# Antibody variants against anti-sigma F factor

The antibody Fv studied here covers a patch of β-strands and adjoining loops on bacterial anti-sigma F factor, where tyrosines and aliphatic side chains lie among charged and polar ones.

Target sequence: MNQVEIRFSALLSNEAFARTAIAAFCAQLNPSMEELVEIKTLVSEAVSNAIIHGYKMDGSRDVYVNANITNKMVEIVVQDYGVGIEDIELAMQPNFSSLKNKEHSGMGFTIMQTLADDLQIRSVYGLGTKVIIKKKLMPVELEEVM

Starting heavy chain (HC) and light chain (LC): VH: QVQLQESGPGLVKPSETLSLTCTVSGFSVGSYAQHWVRQAPGKGLEWLGVIAYKGGTDYNTPFTSRLTISVDTSKNQFSLKLSSVTAADTAVYYCARSDDQFFDHWGQGTLVTVSS VL: EIVLTQSPDFQSVTPKEKVTITCRASQSVFDMLHWYQQKPDQSPKLLIKHATTLESGIPSRFSGSGSGTDFTLTINSLEAEDAATYYCQQYDVPPWTFGQGTKLEIK

Every structure and outcome here is a model's prediction rather than an experimental finding. Numbering runs sequentially along each chain, not by an antibody scheme. Binder residues carry HC or LC, and unprefixed residues belong to the target. Each candidate is built on and compared with the current lead, initially the starting design.

1. What does HC Ala52→Thr / LC Met32→Ile do? The pair is expected to enhance affinity and becomes the current lead. In CDR-H2, threonine keeps alanine's contacts with Gly126 and Leu127, adds Tyr125 and hydrogen-bonds to its backbone. In CDR-L1, isoleucine meets Tyr64 and Tyr81 as methionine does. The new bond may outweigh losses elsewhere, including the bond from LC Tyr91 to the Leu127 backbone.

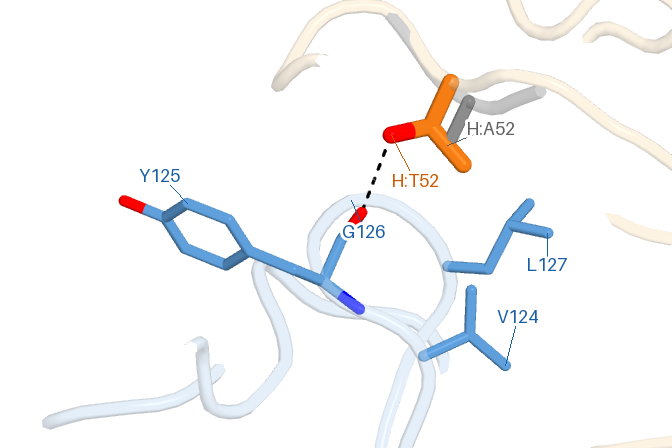
HC Ala52→Thr is shown with the old side chain gray, the new one orange and target Val124, Tyr125, Gly126 and Leu127 blue. Dashes in these pictures mark polar contacts in a single prediction; the description keeps to bonds found in a majority of the models.

2. How does HC Ala33→Asn / HC Asp58→Ser fare? Predicted affinity is higher, and both edits are kept. HC position 33, in CDR-H1, still only grazes the target, while HC position 58 stays against Val124, a nonpolar neighbour that may prefer an uncharged partner. LC Tyr91 regains its backbone bond, though HC Val50 leaves Leu127. Neither edit can be credited alone.

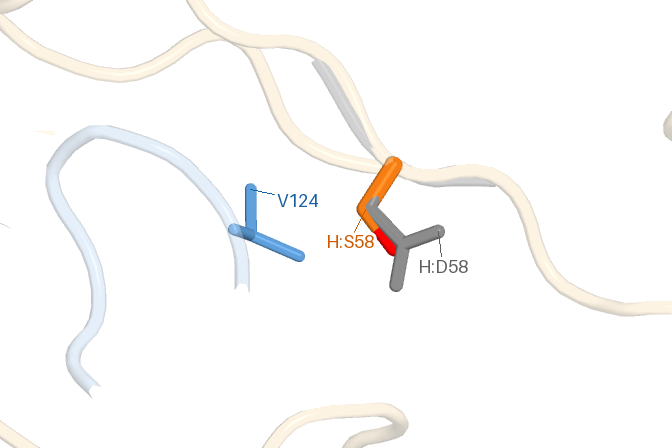
HC Asp58→Ser appears beside target Val124.

3. What follows from HC Lys54→Asn / LC Ser28→Asn? These edits are predicted to destabilize the complex and are dropped. The CDR-H2 lysine lies against Val83, Tyr125 and Gly126, whereas the shorter asparagine loses Val83 but bonds to the Gly126 backbone. LC Asn28 keeps serine's hydrogen bond to Glu5 and adds one to Gln3. Extra polar bonds may not repay lost nonpolar contact.

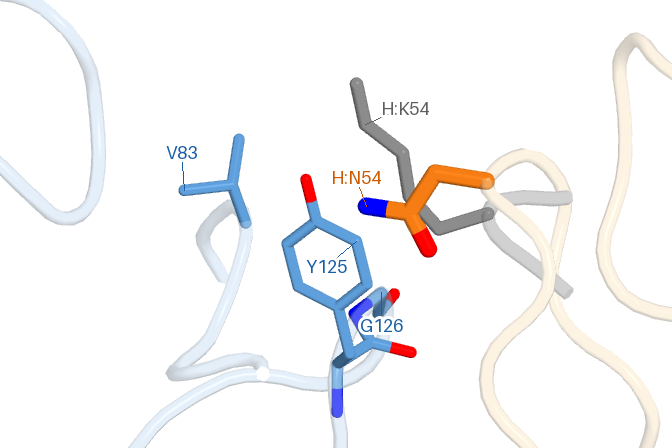
HC Lys54→Asn is drawn with target Val83, Tyr125 and Gly126.

4. How does HC Asp100→Gly / LC Tyr91→Phe compare? Predicted affinity is much lower, so the current lead stands. Glycine gives up light CDR-H3 contacts with Arg61 and Tyr81. In CDR-L3, phenylalanine lacks tyrosine's hydroxyl, loses the Leu127 backbone bond and only skims Tyr81. The salt bridge from LC Asp92 to Arg122 also goes. A looser heavy-chain loop or a poorly seated ring could be responsible.

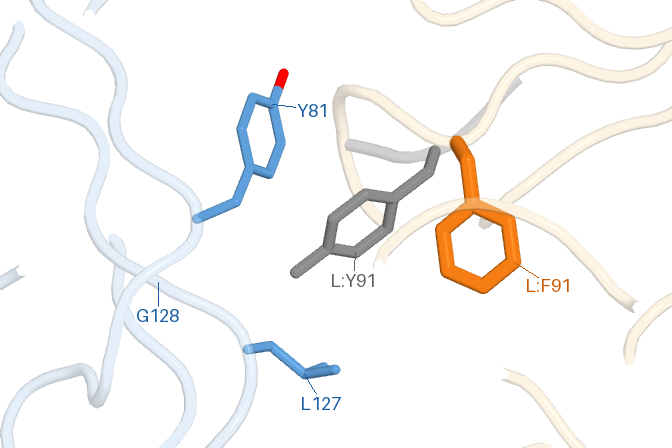
LC Tyr91→Phe is shown with target Tyr81, Leu127 and Gly128.

5. What happens with HC Gln101→Gly / LC Pro94→Asn? Predicted affinity is about the same, and neither edit is kept. Glycine abandons glutamine's contact with Tyr81, and asparagine trades proline's contact with Val124 for a faint one with Arg122. LC Val93 picks up Val124 and Thr129, which may compensate.

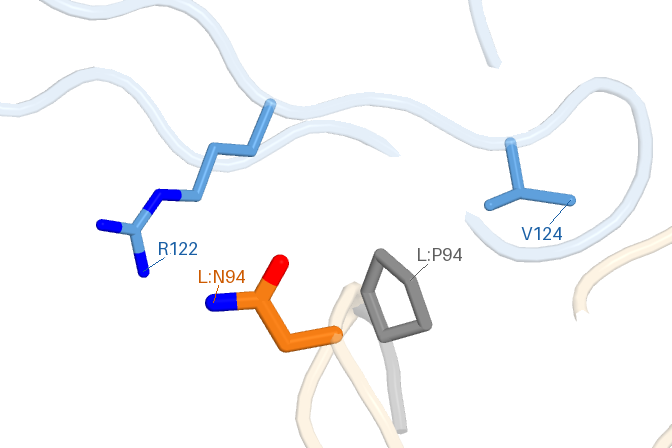
LC Pro94→Asn appears with target Arg122 and Val124.

6. What is the effect of HC Lys54→Trp / LC Phe30→Trp? The pair is expected to reduce affinity sharply and is discarded. In the current lead, the lysine rests on target loops and the CDR-L1 phenylalanine covers strand residues Glu5, Tyr64, Val65 and Asn66. The variant cannot be placed reliably, so crowding by the larger rings is only a guess.

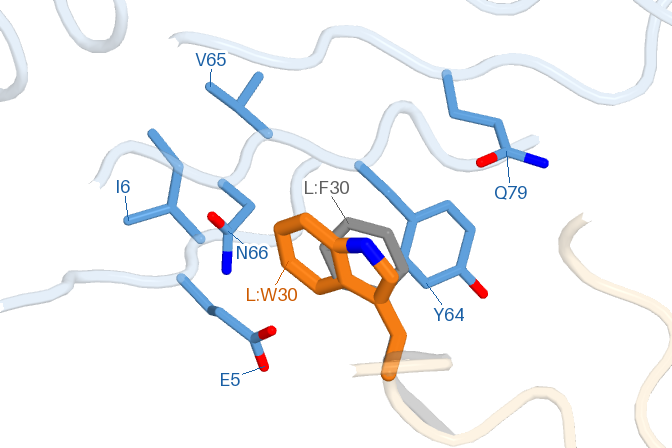
LC Phe30→Trp is laid onto the earlier design's pose near target Glu5, Tyr64, Asn66 and Gln79.

7. Where does LC Ser28→Leu / LC Asp92→Leu rank? Its predicted affinity is far lower, leaving the current lead in place. LC Leu28 touches Gln3 and Glu5 but cannot make serine's hydrogen bond. LC Leu92 bonds to Tyr81 through its own backbone but forfeits aspartate's salt bridges to Arg122 and Lys130. Both edits put hydrocarbon where polar partners sit, a plausible source of the cost.

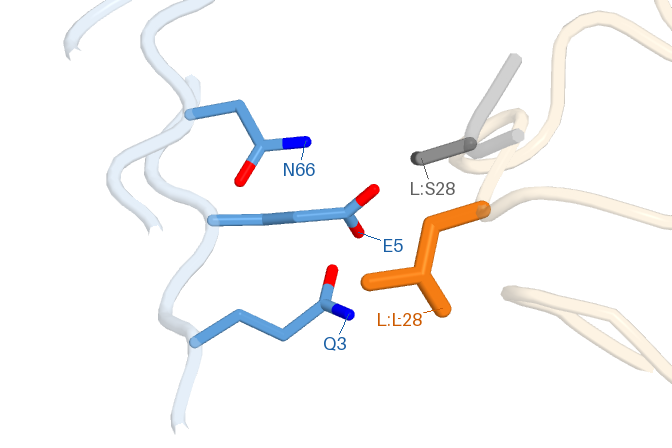
LC Ser28→Leu is drawn with target Gln3, Glu5 and Asn66.

8. What comes of LC Asp31→Met / LC Tyr91→Ser? Together they are predicted to stabilize the complex and are carried forward. Methionine loses aspartate's salt bridge to Arg7, only brushing it and Tyr64. Serine loses Leu127 and scarcely reaches Tyr81. Meanwhile LC Phe30 gains Gln79, and LC Asp92 swaps its Arg122 bridge for a hydrogen bond to Tyr81. These contacts do not readily explain the gain, and they suggest that the bonds lost in candidate 4 are not essential.

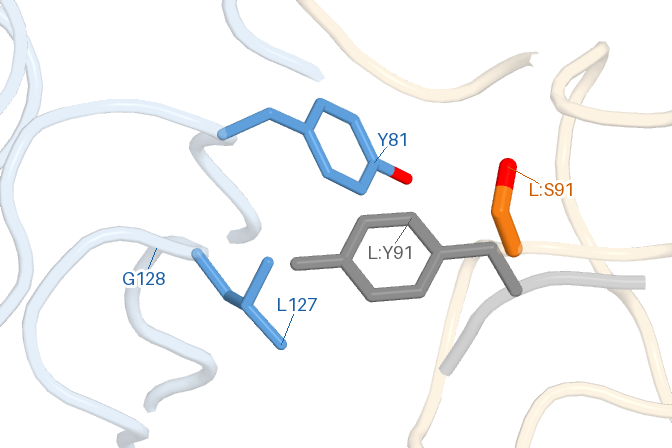
LC Tyr91→Ser appears with target Tyr81, Leu127 and Gly128.

9. What does HC Asn33→Thr do alone? It is expected to reduce affinity greatly and is not adopted. Asparagine lies just within reach of Gly126 and Leu127, and the threonine variant has no dependable modelled position. Such light contact hardly explains the effect, though a β-branched side chain may fit poorly here.

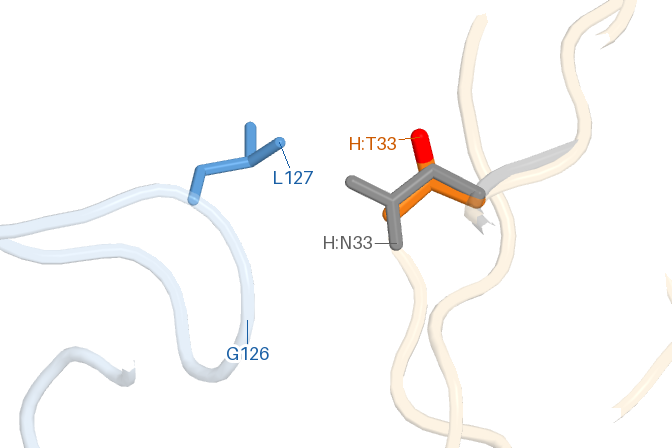
HC Asn33→Thr is laid onto the earlier design's pose beside target Gly126 and Leu127.

10. How does the complex respond to HC Lys54→Gly? The edit is predicted to destabilize it severely, so lysine stays. Contact with Val83, Tyr125 and Gly126 dwindles to a trace at Tyr125. Lysine's long hydrocarbon stem probably supplies useful packing, and glycine may also loosen CDR-H2.

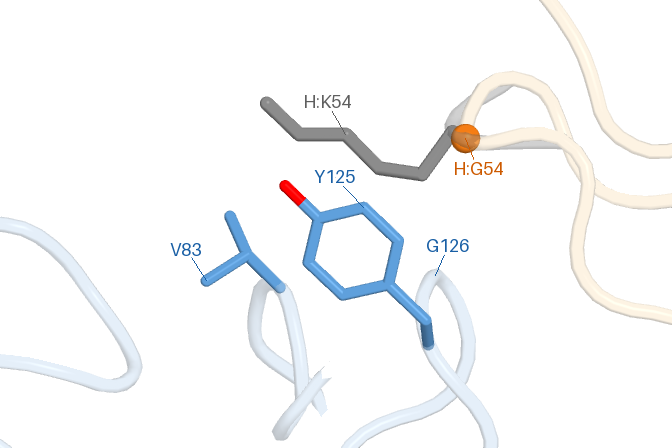
HC Lys54→Gly is shown with target Val83, Tyr125 and Gly126.

11. What about LC Ile32→Met? Predicted affinity is higher, and this return to the starting residue becomes the current lead. Both side chains touch Tyr64 and Tyr81, but now LC Met31 settles against Tyr64 and LC Trp96 against Leu127, while LC Phe30 loses Val65. Flexible, unbranched methionine may let its neighbours seat better. This hints that the threonine drives the gain in candidate 1, although the background differs.

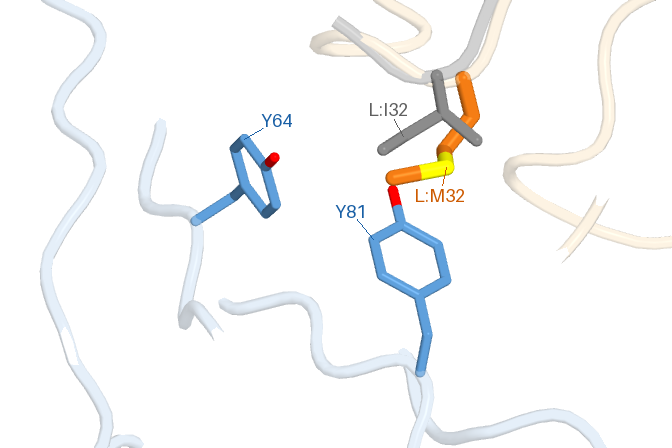
LC Ile32→Met is drawn with target Tyr64 and Tyr81.

12. How does HC Lys54→Leu / LC Thr52→Ser perform? Expected affinity is essentially unchanged, and the current lead stays. Leucine covers Val83, Tyr125 and Gly126 as lysine does, suggesting that packing matters more than charge here. LC position 52, in CDR-L2, has no lasting target contact with either side chain.

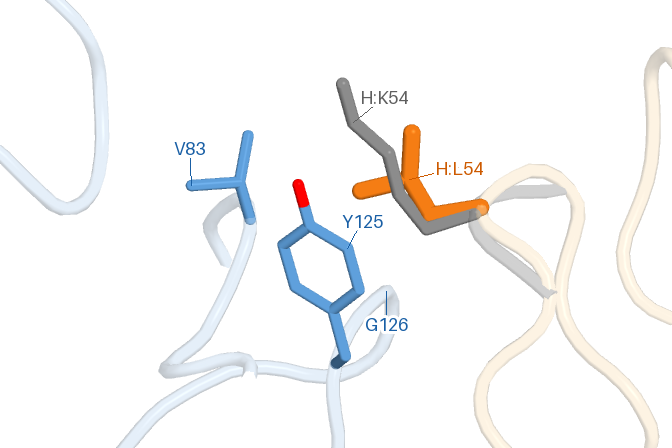
HC Lys54→Leu appears with target Val83, Tyr125 and Gly126.

13. What results from HC Thr57→Val / LC Phe30→Glu? The pair is expected to reduce affinity and is set aside. HC position 57 only grazes Val124 either way. Glutamate keeps Tyr64 and hydrogen-bonds to Asn66, but gives up the ring's broader coverage and brings negative charge near Glu5, which loses its bond to LC Ser28. Repulsion is a likely contributor.

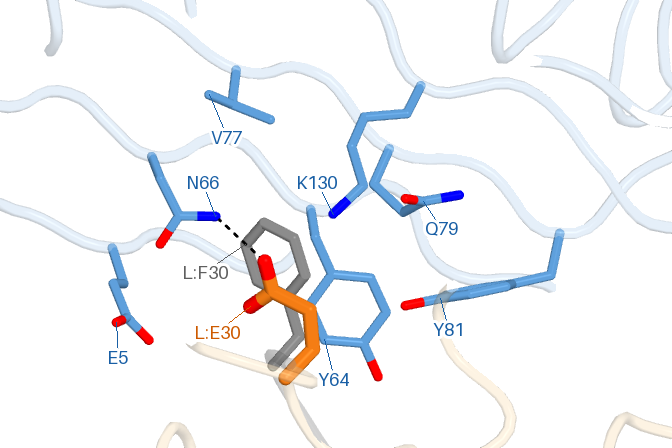
LC Phe30→Glu is shown among target residues including Glu5, Tyr64, Asn66 and Gln79.

14. What does HC Lys54→Leu / HC Gln101→Met bring? Predicted affinity holds roughly level, and the edits are not kept. Leucine again preserves lysine's contacts, and methionine takes glutamine's place against Tyr81. HC Asn33 loses a hydrogen bond to the Gly126 backbone that it makes in the current lead, without evident net cost.

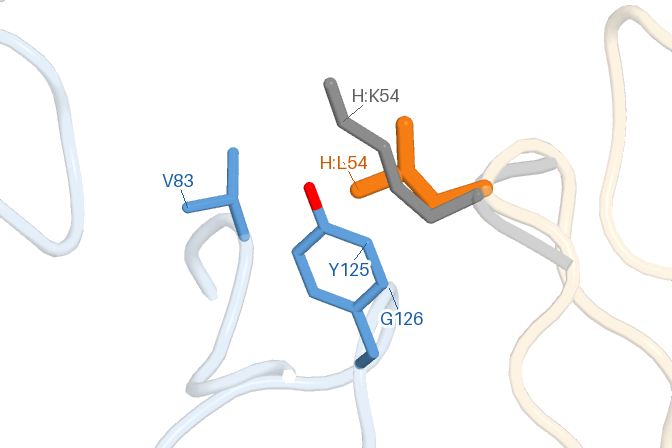
HC Lys54→Leu is drawn beside target Val83, Tyr125 and Gly126.

The best design overall is candidate 11, with far higher predicted affinity than the start. It carries HC Ala33→Asn / HC Ala52→Thr / HC Asp58→Ser / LC Asp31→Met / LC Tyr91→Ser.

Final sequence: VH: QVQLQESGPGLVKPSETLSLTCTVSGFSVGSYNQHWVRQAPGKGLEWLGVITYKGGTSYNTPFTSRLTISVDTSKNQFSLKLSSVTAADTAVYYCARSDDQFFDHWGQGTLVTVSS VL: EIVLTQSPDFQSVTPKEKVTITCRASQSVFMMLHWYQQKPDQSPKLLIKHATTLESGIPSRFSGSGSGTDFTLTINSLEAEDAATYYCQQSDVPPWTFGQGTKLEIK

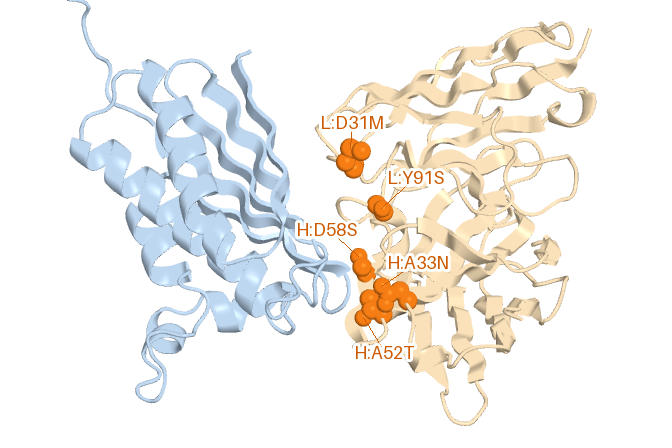
The whole final complex shows the target in pale blue, the binder in pale orange and side chains that differ from the start as orange spheres.

Around the target's Tyr125–Gly126 loop, the predictions favor backbone hydrogen bonds from HC Asn33 and HC Thr52, with lysine or leucine at HC position 54 reaching Val83. Across the strands and Tyr81, they favor aromatic LC Phe30 and flexible LC Met32, flanked by polar LC Ser28 facing Glu5 and acidic LC Asp92 facing Lys130. HC Ser58, LC Met31 and LC Ser91 also belong to favored combinations, while HC position 101 appears tolerant.

Single edits argue against threonine at HC position 33, glycine at HC position 54 and isoleucine at LC position 32. The other preferences rest on paired edits and are less certain. Those pairs disfavor tryptophans at HC position 54 and LC position 30, negative charge beside Glu5, leucines replacing the partners of charged target residues, and HC Gly100 combined with LC Phe91.